The target is a DUF5133 domain-containing protein from Streptomyces, or possibly one domain of it.

Target sequence: MLTPDPRYLRSLLARYADLRIAQCHGERGLEQRLEDVTYTLCVATGTTRVEDALAKADALLAAPADTASGTGPAPGGAELVA

Starting antibody Fv, numbered sequentially along each chain: VH: DVQLQESGPSLVKPSQTLSLTCSVTGDGGNPGSLSWIRKFPGNRLEYMGFVLYYVEPYYNPSLKSRISITRDTSKNQYYLDLNSVTTEDTATYYCANYGGKYWGQGTLVTVSA VL: DIVLTQSPATLSVTPGNSVSLSCRASQSVQDDLHWYQQKSHESPRLLIKYASSSLSGIPSRFSGSGSGTDFTLSINSVETEDFGMYFCQQSWDVPYTFGGGTKLEIK

Predicted complex (target, then binder):
């Protein structure tokens, strides 16, 4: 089973969120960067629209639940590569 | 106009938990990534971790067994807990958001017996 | 972890002259490289994001260039208020990392 690395998804989400908020605060010249991260999010989540990519990424990151219930080993170590 | 302010104790004993609060005002309900960064004596900066609204936090692997970042949405406050501190955790602690556009004033935490 | 190496560690300059500060990444970060200024007893101040994009309100004498692994912050006609520490930071991959800093001081 192949899934995107949770750390990589978090990087992409952080980049997207910060770019969107900068744009809302009137920063200009961000269009290409937003297009690039949106494309990458869509590819990483297997979706075609950013709204779907965001929802899928949230669902993927919620599943690991390596929270305070005990163990939080390195996230990448739990994933399998075929 | 976004403002961040760190608060918490300035002195913590070794082996205890360092607990800090970041209070955020003026963000208009537009959460971005909220990050915790620390600056050691000698001007070295370390990115400790961040949280996105609705997403589990990311922690720097150097700290992940000791660090916790949480949020209270009703107060728009973010919390840093760092367990089992040593004198090597003495640093100025900052919260920052919007990719580093806004920073709190920083709070010096000294870990000393 | 992506290592950012800043050089020189200290740069002495007479006000009015121009300087360049270097940041080299251990692997490509494309243009996800940002520059901060930090003066004594102040919080870091974001000057340049994405290698070359200045934030609103940053004096035009600050400019950034580079991509991939080699980045430069240029300060034309340094003013006395510019002395302090300068850090680069990458946001290409977690953990995000900072360079060791360059101290800009009066000659």
């Amino acid at each position: 089973m192949l899934t995107p690395d949770p750390r990589y998804l978090r990087s992409l989400l952080a980049r997207y969120a910060d770019l969107r908020i900068a744009q809302c605060h009137g920063e200009r010249g961000l269009e290409q960067r937003l297009e690039d991260v949106t494309y990458t999010l869509c590819v990483a989540t297997g979706t075609t629209r950013v709204e779907d990519a965001l929802a899928k990424a949230d669902a993927l990151l919620a599943a690991p639940a390596d929270t305070a219930s005990g163990t939080g080993p390195a996230p990448g170590g739990a994933e399998l590569v075929a | 106009d976004v403002q961040l302010q760190e608060s918490g104790p300035s002195l913590v004993k070794p082996s205890q938990t360092l607990s800090l609060t970041c209070s955020v005002t003026g963000d208009g309900g537009n959460p971005g990534s909220l990050s915790w960064i620390r600056k050691f004596p000698g001007n070295r900066l370390e990115y400790m971790g961040f949280v996105l609204y609705y997403v589990e936090p990311y922690y720097n692997p150097s700290l992940k067994s000791r660090i916790s970042i949480t949020r209270d949405t009703s107060k728009n406050q973010y919390y840093l807990d760092l367990n089992s501190v040593t004198t090597e955790d003495t640093a100025t602690y900052y919260c920052a958001n919007y990719g580093g556009k806004y920073w709190g004033q920083g709070t010096l935490v000294t870990v000393s017996a | 972890d992506i290592v950012l190496t800043q050089s020189p560690a200290t740069l002495s300059v007479t006000p009015g002259n121009s300087v360049s500060l270097s940041c080299r990444a251990s692997q490509s970060v494309q243009d996800d490289l940002h520059w901060y200024q930090q003066k004594s007893h102040e919080s870091p101040r974001l000057l340049i994001k994405y290698a070359s994009s200045s934030l609103s309100g940053i004096p035009s004498r600050f400019s950034g260039s580079g991509s991939g692994t080699d980045f430069t912050l240029s300060i034309n006609s340094v003013e006395t208020e510019d002395f302090g520490m300068y850090f680069c930071q990458q946001s290409w991959d977690v953990p995000y990392t900072f360079g060791g800093g360059t101290k800009l001081e009066i000659k």

All structures and binding outcomes here are computed predictions, not measurements.

The first round is light-chain D93H+V94L, in CDR-L3. Asp93 only grazes the target's Ser11, while Val94 packs against the target's Arg7 and has a backbone hydrogen bond with Ser11. With this pair, the binder ends up binding about as well as before in the model, so the starting design remains the incumbent, the best so far. The pose shifts: His93 finds no steady partner, and Leu94 lies against Arg7, Arg10 and Ser11. Its wider reach may just offset the hydrogen bond it gives up.

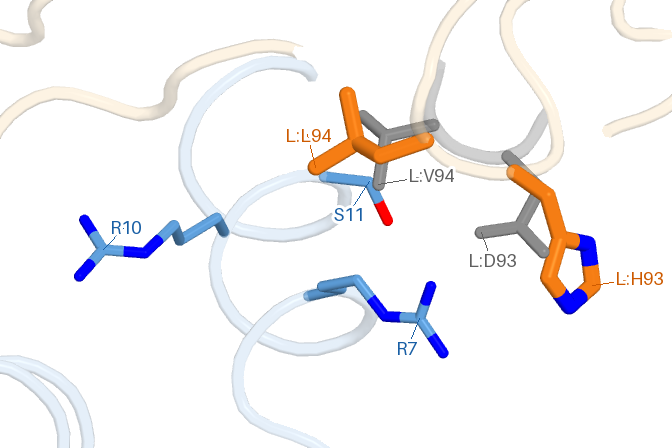
Light-chain D93H+V94L near target Arg7, Arg10 and Ser11, with old side chains in gray, new ones in orange and target residues in blue. Each close-up shows one of several predicted models, with close polar atoms joined by dashes; the discussion ignores those that don't recur across predictions.

Heavy-chain G99S changes a CDR-H3 glycine that makes a backbone hydrogen bond with the target's Asp18. In this variant, predicted recognition of the target is poorer. No reliable pose emerges. Glycine takes little room and allows unusual backbone angles, and the loop may need either property to reach Asp18.

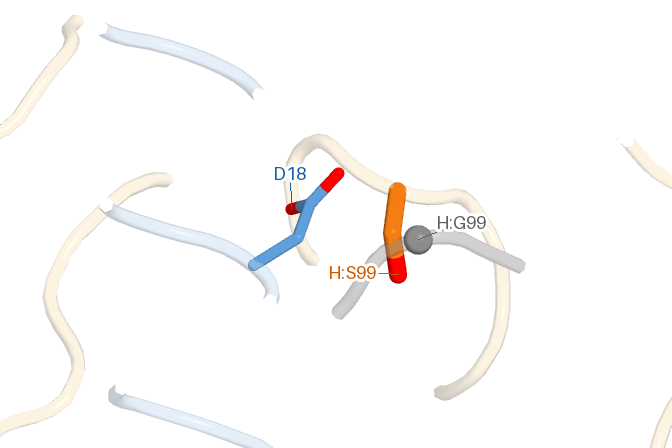
Heavy-chain G99S beside target Asp18.

Next is heavy-chain E56S, in CDR-H2, where Glu56 has a backbone hydrogen bond with the target's Arg10. In terms of predicted binding, E56S makes the binder superior to the incumbent, and it is carried forward. Ser56 itself only brushes Arg10, but the pose shifts. Light-chain Asp1 gains a salt bridge with target Arg7 and light-chain Asp93 a hydrogen bond with Ser11, while some heavy-chain contacts go. Removing a negative charge near the target's Asp58 may help, though the contacts do not establish that.

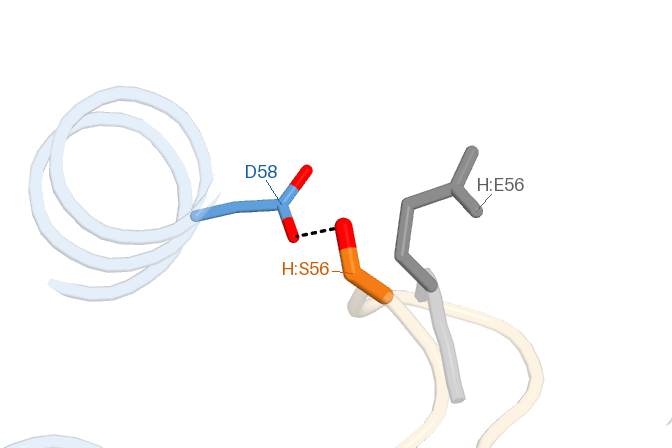
Heavy-chain E56S near target Asp58, with the old binder laid onto the new pose.

The following round combines heavy-chain S56G+light-chain S91G. These serines lightly touch the target's Arg10 and Arg15, respectively. Predicted affinity after the pair is sharply reduced, and the model cannot place the binder with confidence. Extra glycines could loosen both CDR-H2 and CDR-L3, but the blame cannot be assigned to either one.

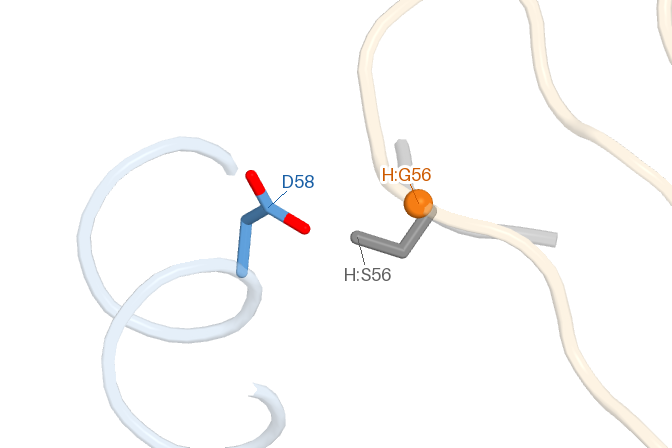
Heavy-chain S56G near target Asp58.

Heavy-chain P57V+light-chain Y96H alters the same loops. Pro57 skims the target's Arg10, and Tyr96 sits loosely against its Ala14, Arg15 and Asp18. Here the binder ends up with worse predicted binding. In a shifted pose, Val57 just reaches target Thr71 and His96 has no stable contact. New contacts form elsewhere, but heavy-chain Phe50, Tyr58 and Tyr98 come away from Ala14, Arg10 and Ile21, respectively. Either original residue might help hold its neighbors in place.

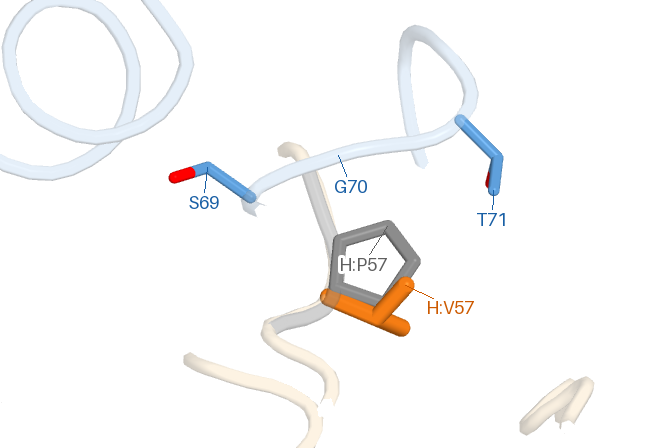
Heavy-chain P57V near target Ser69, Gly70 and Thr71, with the old binder laid onto the new pose.

Light-chain Y96F, on its own, removes only the hydroxyl from that tyrosine near the target's Ala14, Arg15 and Asp18. In the Y96F variant, modelled recognition is far poorer, with no trustworthy pose. Such light contacts do not explain so large a drop. Since histidine also appears here in a weaker design, the full tyrosine, ring and hydroxyl together, may support the shape of the binding site.

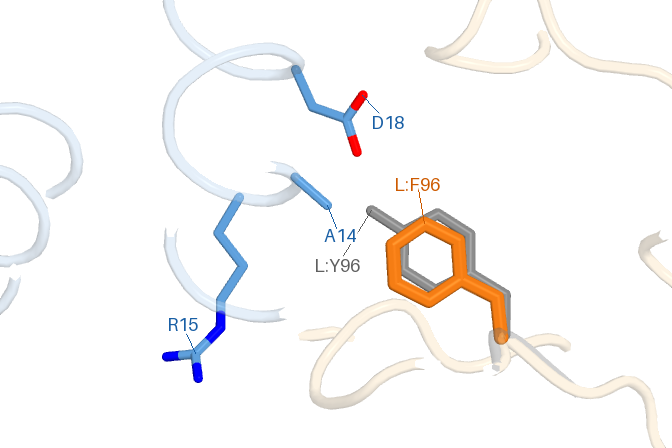
Light-chain Y96F near target Ala14, Arg15 and Asp18, with the variant laid onto the earlier design's pose.

Heavy-chain F50Y adds a hydroxyl to a CDR-H2 ring that rests on the target's Ala14. The mutation presumably makes the binder far inferior to the incumbent, and the prediction settles on no clear arrangement. Alanine offers a small nonpolar surface, so an added polar group may be crowded or buried without a partner.

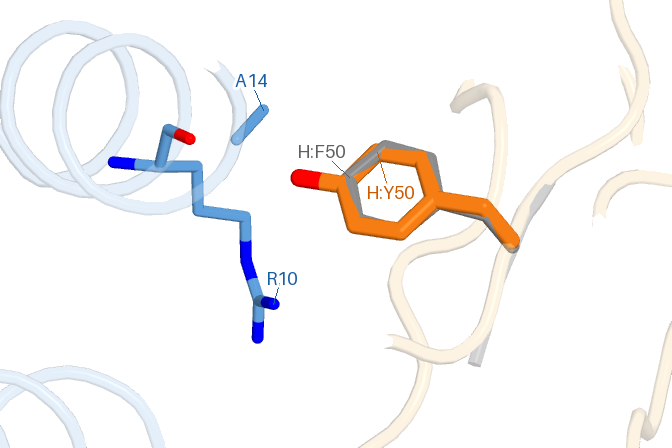
Heavy-chain F50Y near target Arg10 and Ala14, with the variant laid onto the earlier design's pose.

In CDR-H1, heavy-chain G32A puts a methyl group on a residue at the edge of the target's Ile21. Computed affinity after G32A is greatly reduced. There is no dependable pose to inspect, but the methyl may crowd or reshape the loop just before heavy-chain Ser33, which hydrogen-bonds to target Asp18.

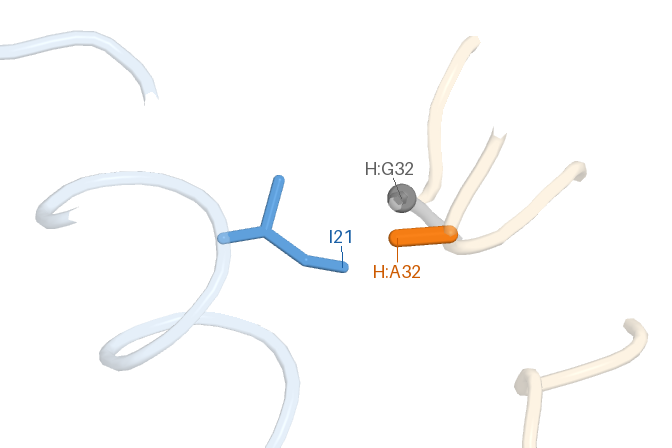
Heavy-chain G32A beside target Ile21.

One position earlier, heavy-chain P31I replaces a proline with no lasting target contact. As for this mutation, the binder is expected to bind much worse, and its placement again becomes uncertain. Lost contacts cannot account for that. Proline restricts the backbone, so Pro31 plausibly helps set the shape of CDR-H1.

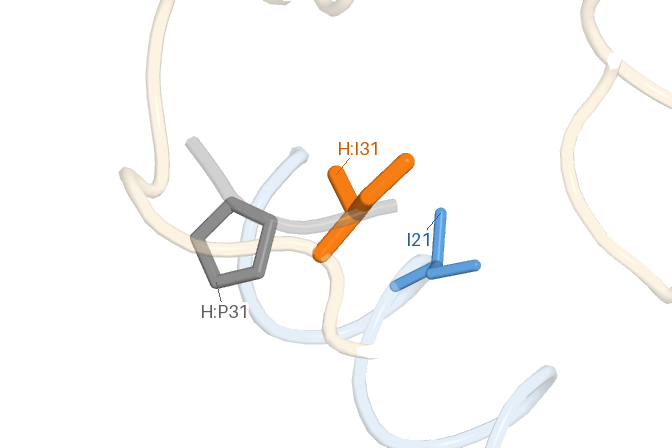
Heavy-chain P31I near target Ile21.

Light-chain D93I returns to CDR-L3, where Asp93 now has a salt bridge with the target's Arg7 and a hydrogen bond with its Ser11. In the D93I variant, predicted recognition is far better, and it becomes the incumbent. Ile93 packs against Arg7 and Tyr8. As the pose shifts, heavy-chain Ser33 regains a backbone hydrogen bond with target Asp18, Ser56 hydrogen-bonds to Arg10 and Val55 meets Asp58, although light-chain Asp1 loses its salt bridge.

The likely lesson is that an arginine need not be met with an acid. Its carbon stem and the neighboring tyrosine ring offer a nonpolar patch that suits isoleucine, and which the more polar histidine did not engage earlier.

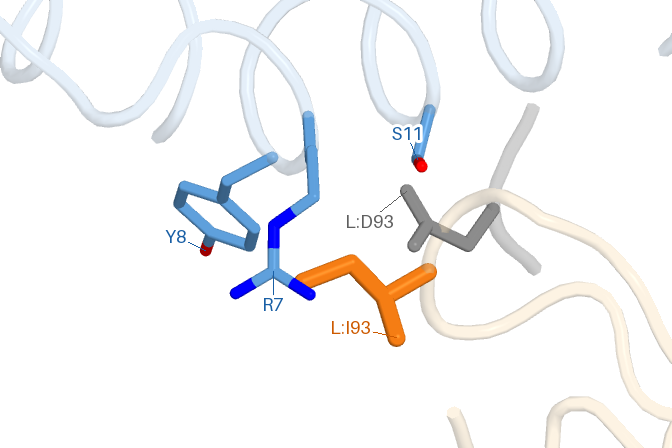
Light-chain D93I with target Arg7, Tyr8 and Ser11.

Heavy-chain G99R puts a long, positive side chain on the glycine whose backbone binds the target's Asp18. For predicted binding, G99R leaves the binder inferior to the incumbent. Arg99 packs against Arg15 and Asp18, but forms no salt bridge and brings its charge close to that of Arg15. Repulsion probably contributes, though the earlier serine result suggests that even a small, neutral side chain is unwelcome here.

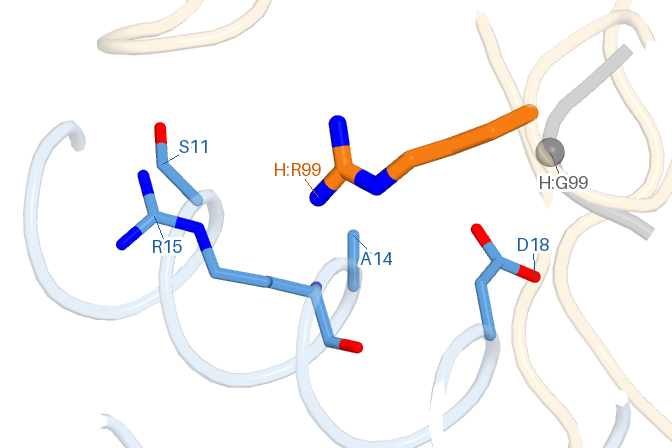
Heavy-chain G99R among target Ser11, Ala14, Arg15 and Asp18.

The next pair is light-chain S53V+W92F. Ser53, in CDR-L2, has no steady target contact, while Trp92, in CDR-L3, packs on the target's Tyr8 and makes a backbone hydrogen bond with its Arg15. Predicted affinity after S53V+W92F is improved, and both mutations are kept. Val53 adds a hydrophobic contact with target Leu30, and Phe92 preserves the tryptophan's interactions with a smaller ring.

Elsewhere, light-chain Asp32 and Tyr50 close in on Arg15 and heavy-chain Lys101 gains a salt bridge with target Glu27, while heavy-chain Tyr98 loses a hydrogen bond with His25. Covering Leu30 is an appealing explanation, but neither mutation is tested alone.

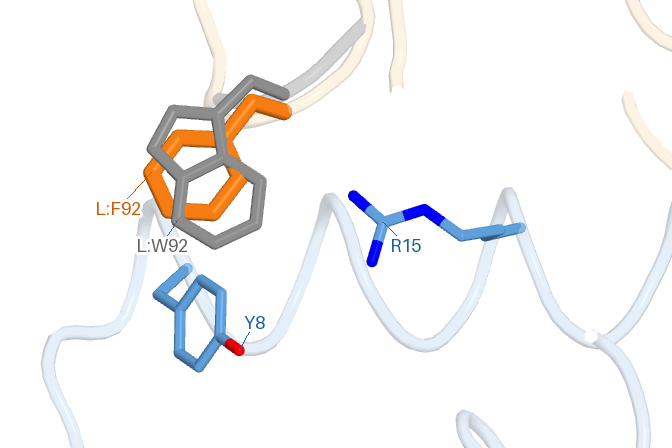
Light-chain W92F with target Tyr8 and Arg15.

Light-chain S91L enlarges a CDR-L3 residue that now has a backbone hydrogen bond with the target's Arg15. With S91L, the binder ends up binding worse in the model. Leu91 only grazes Arg15, and the pose moves, separating heavy-chain Ser33 from target Asp18 and Asn30 from Ile21 despite new packing nearby. Leucine may be too bulky. With glycine also appearing here in a weaker design, serine looks the best fit of those tried.

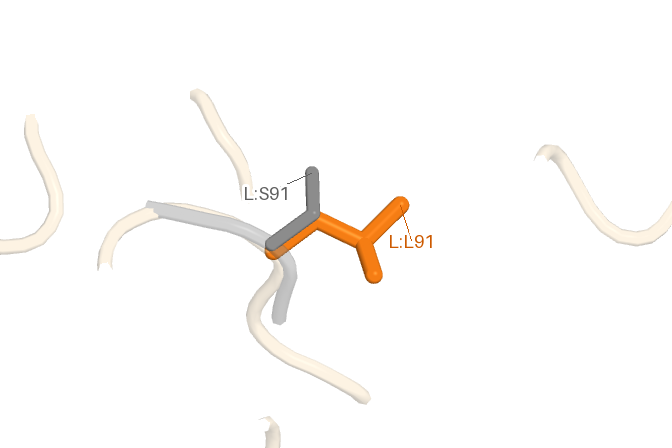
Close-up of light-chain S91L, with no target residue near enough to be drawn.

In CDR-L1, light-chain D31Y replaces an aspartate that forms a salt bridge with the target's Arg33. In this variant, modelled recognition is intact, with no clear gain, so the incumbent stays. Tyr31 makes no consistent contact. The salt bridge apparently contributes little, perhaps because water competes for both charges.

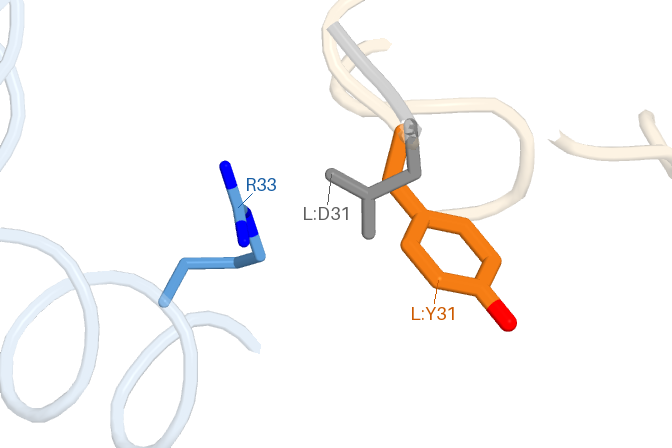
Light-chain D31Y near target Arg33.

Heavy-chain K101D reverses the charge of the CDR-H3 lysine paired with the target's Glu27. In terms of binding, it presumably makes the binder inferior to the incumbent. Asp101 has no steady partner, and the shifted pose again costs the heavy-chain Ser33 hydrogen bonds with Asp18 and the Asn30 contact with Ile21. An acid facing a glutamate probably turns attraction into repulsion.

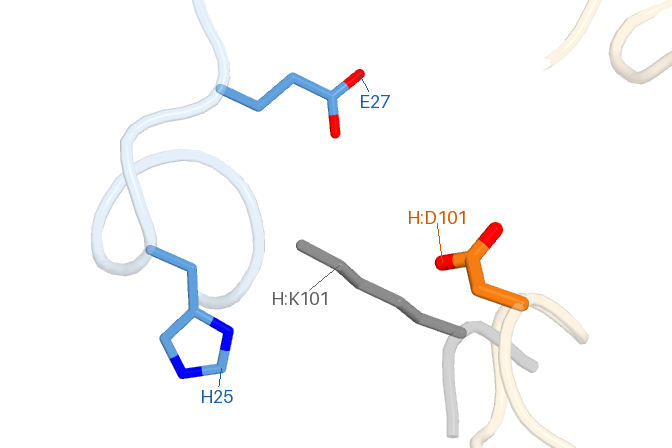
Heavy-chain K101D near target His25 and Glu27.

Heavy-chain Y98K swaps out a CDR-H3 ring that lies against the target's Ile21 and His25. Expected affinity after Y98K is much reduced. Lys98 packs against target Asp18 and forms a salt bridge with it, but the ring's contacts are gone. So are heavy-chain Asn30's contact with Ile21, Ser33's backbone bond with Asp18 and Ser56's hydrogen bond with Arg10. A new charge pair seems a poor trade for broad aromatic packing.

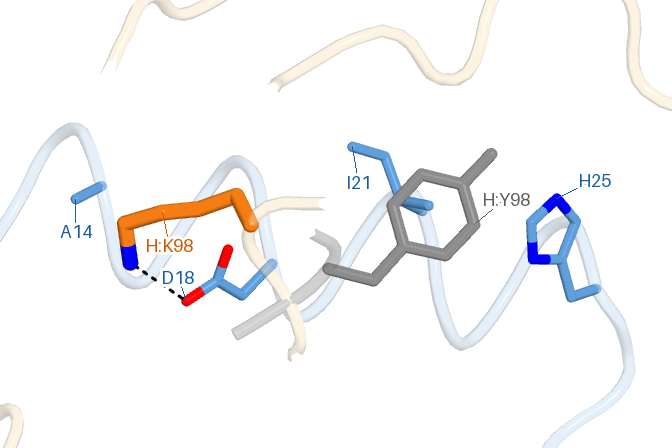
Heavy-chain Y98K with target Ala14, Asp18, Ile21 and His25.

The best design overall carries heavy-chain E56S and light-chain S53V+W92F+D93I. It is predicted to bind far better than the starting antibody, with a confidently modelled interface.

Final design: VH: DVQLQESGPSLVKPSQTLSLTCSVTGDGGNPGSLSWIRKFPGNRLEYMGFVLYYVSPYYNPSLKSRISITRDTSKNQYYLDLNSVTTEDTATYYCANYGGKYWGQGTLVTVSA VL: DIVLTQSPATLSVTPGNSVSLSCRASQSVQDDLHWYQQKSHESPRLLIKYASVSLSGIPSRFSGSGSGTDFTLSINSVETEDFGMYFCQQSFIVPYTFGGGTKLEIK

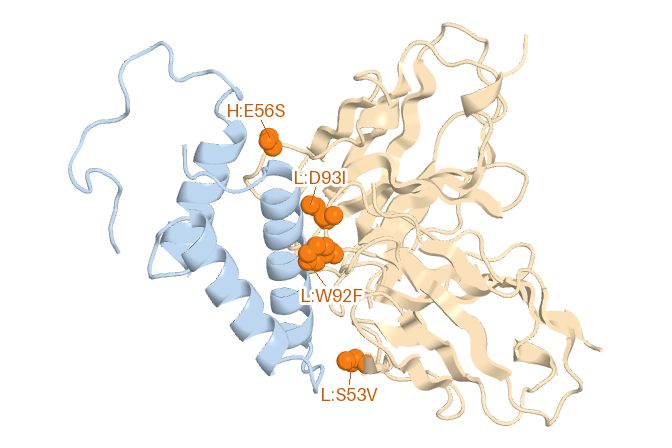
The whole final complex, with the target in pale blue, the binder in pale orange and side chains that differ from the start as orange spheres.

For this target, the predictions favor nonpolar and aromatic side chains along the helical face from Arg7 to His25. In the light chain, that means isoleucine at 93 against target Arg7 and Tyr8, supported by Phe92 and Val94, with Tyr50 and Val53 extending the cover to Leu30. In the heavy chain, it means Phe50 and Leu52 over target Ala14, and Tyr98 against Ile21 and His25.

For the polar contacts, the models prefer small residues: heavy-chain Ser33 and Gly99 at target Asp18, heavy-chain Ser56 at Arg10 and light-chain Ser91 at Arg15. Light-chain Asp32 pairs with Arg15, and heavy-chain Lys101 and light-chain Lys49 meet Glu27, whereas the salt bridge to Arg33 looks dispensable.

The predictions argue against a side chain at heavy-chain 99, bulk at light-chain 91, an acid facing Glu27, and trading the Tyr98 ring for a charge. They also favor leaving heavy-chain Pro31, Gly32 and Phe50 and light-chain Tyr96 alone, since even modest changes there leave the modelled complex without a reliable pose.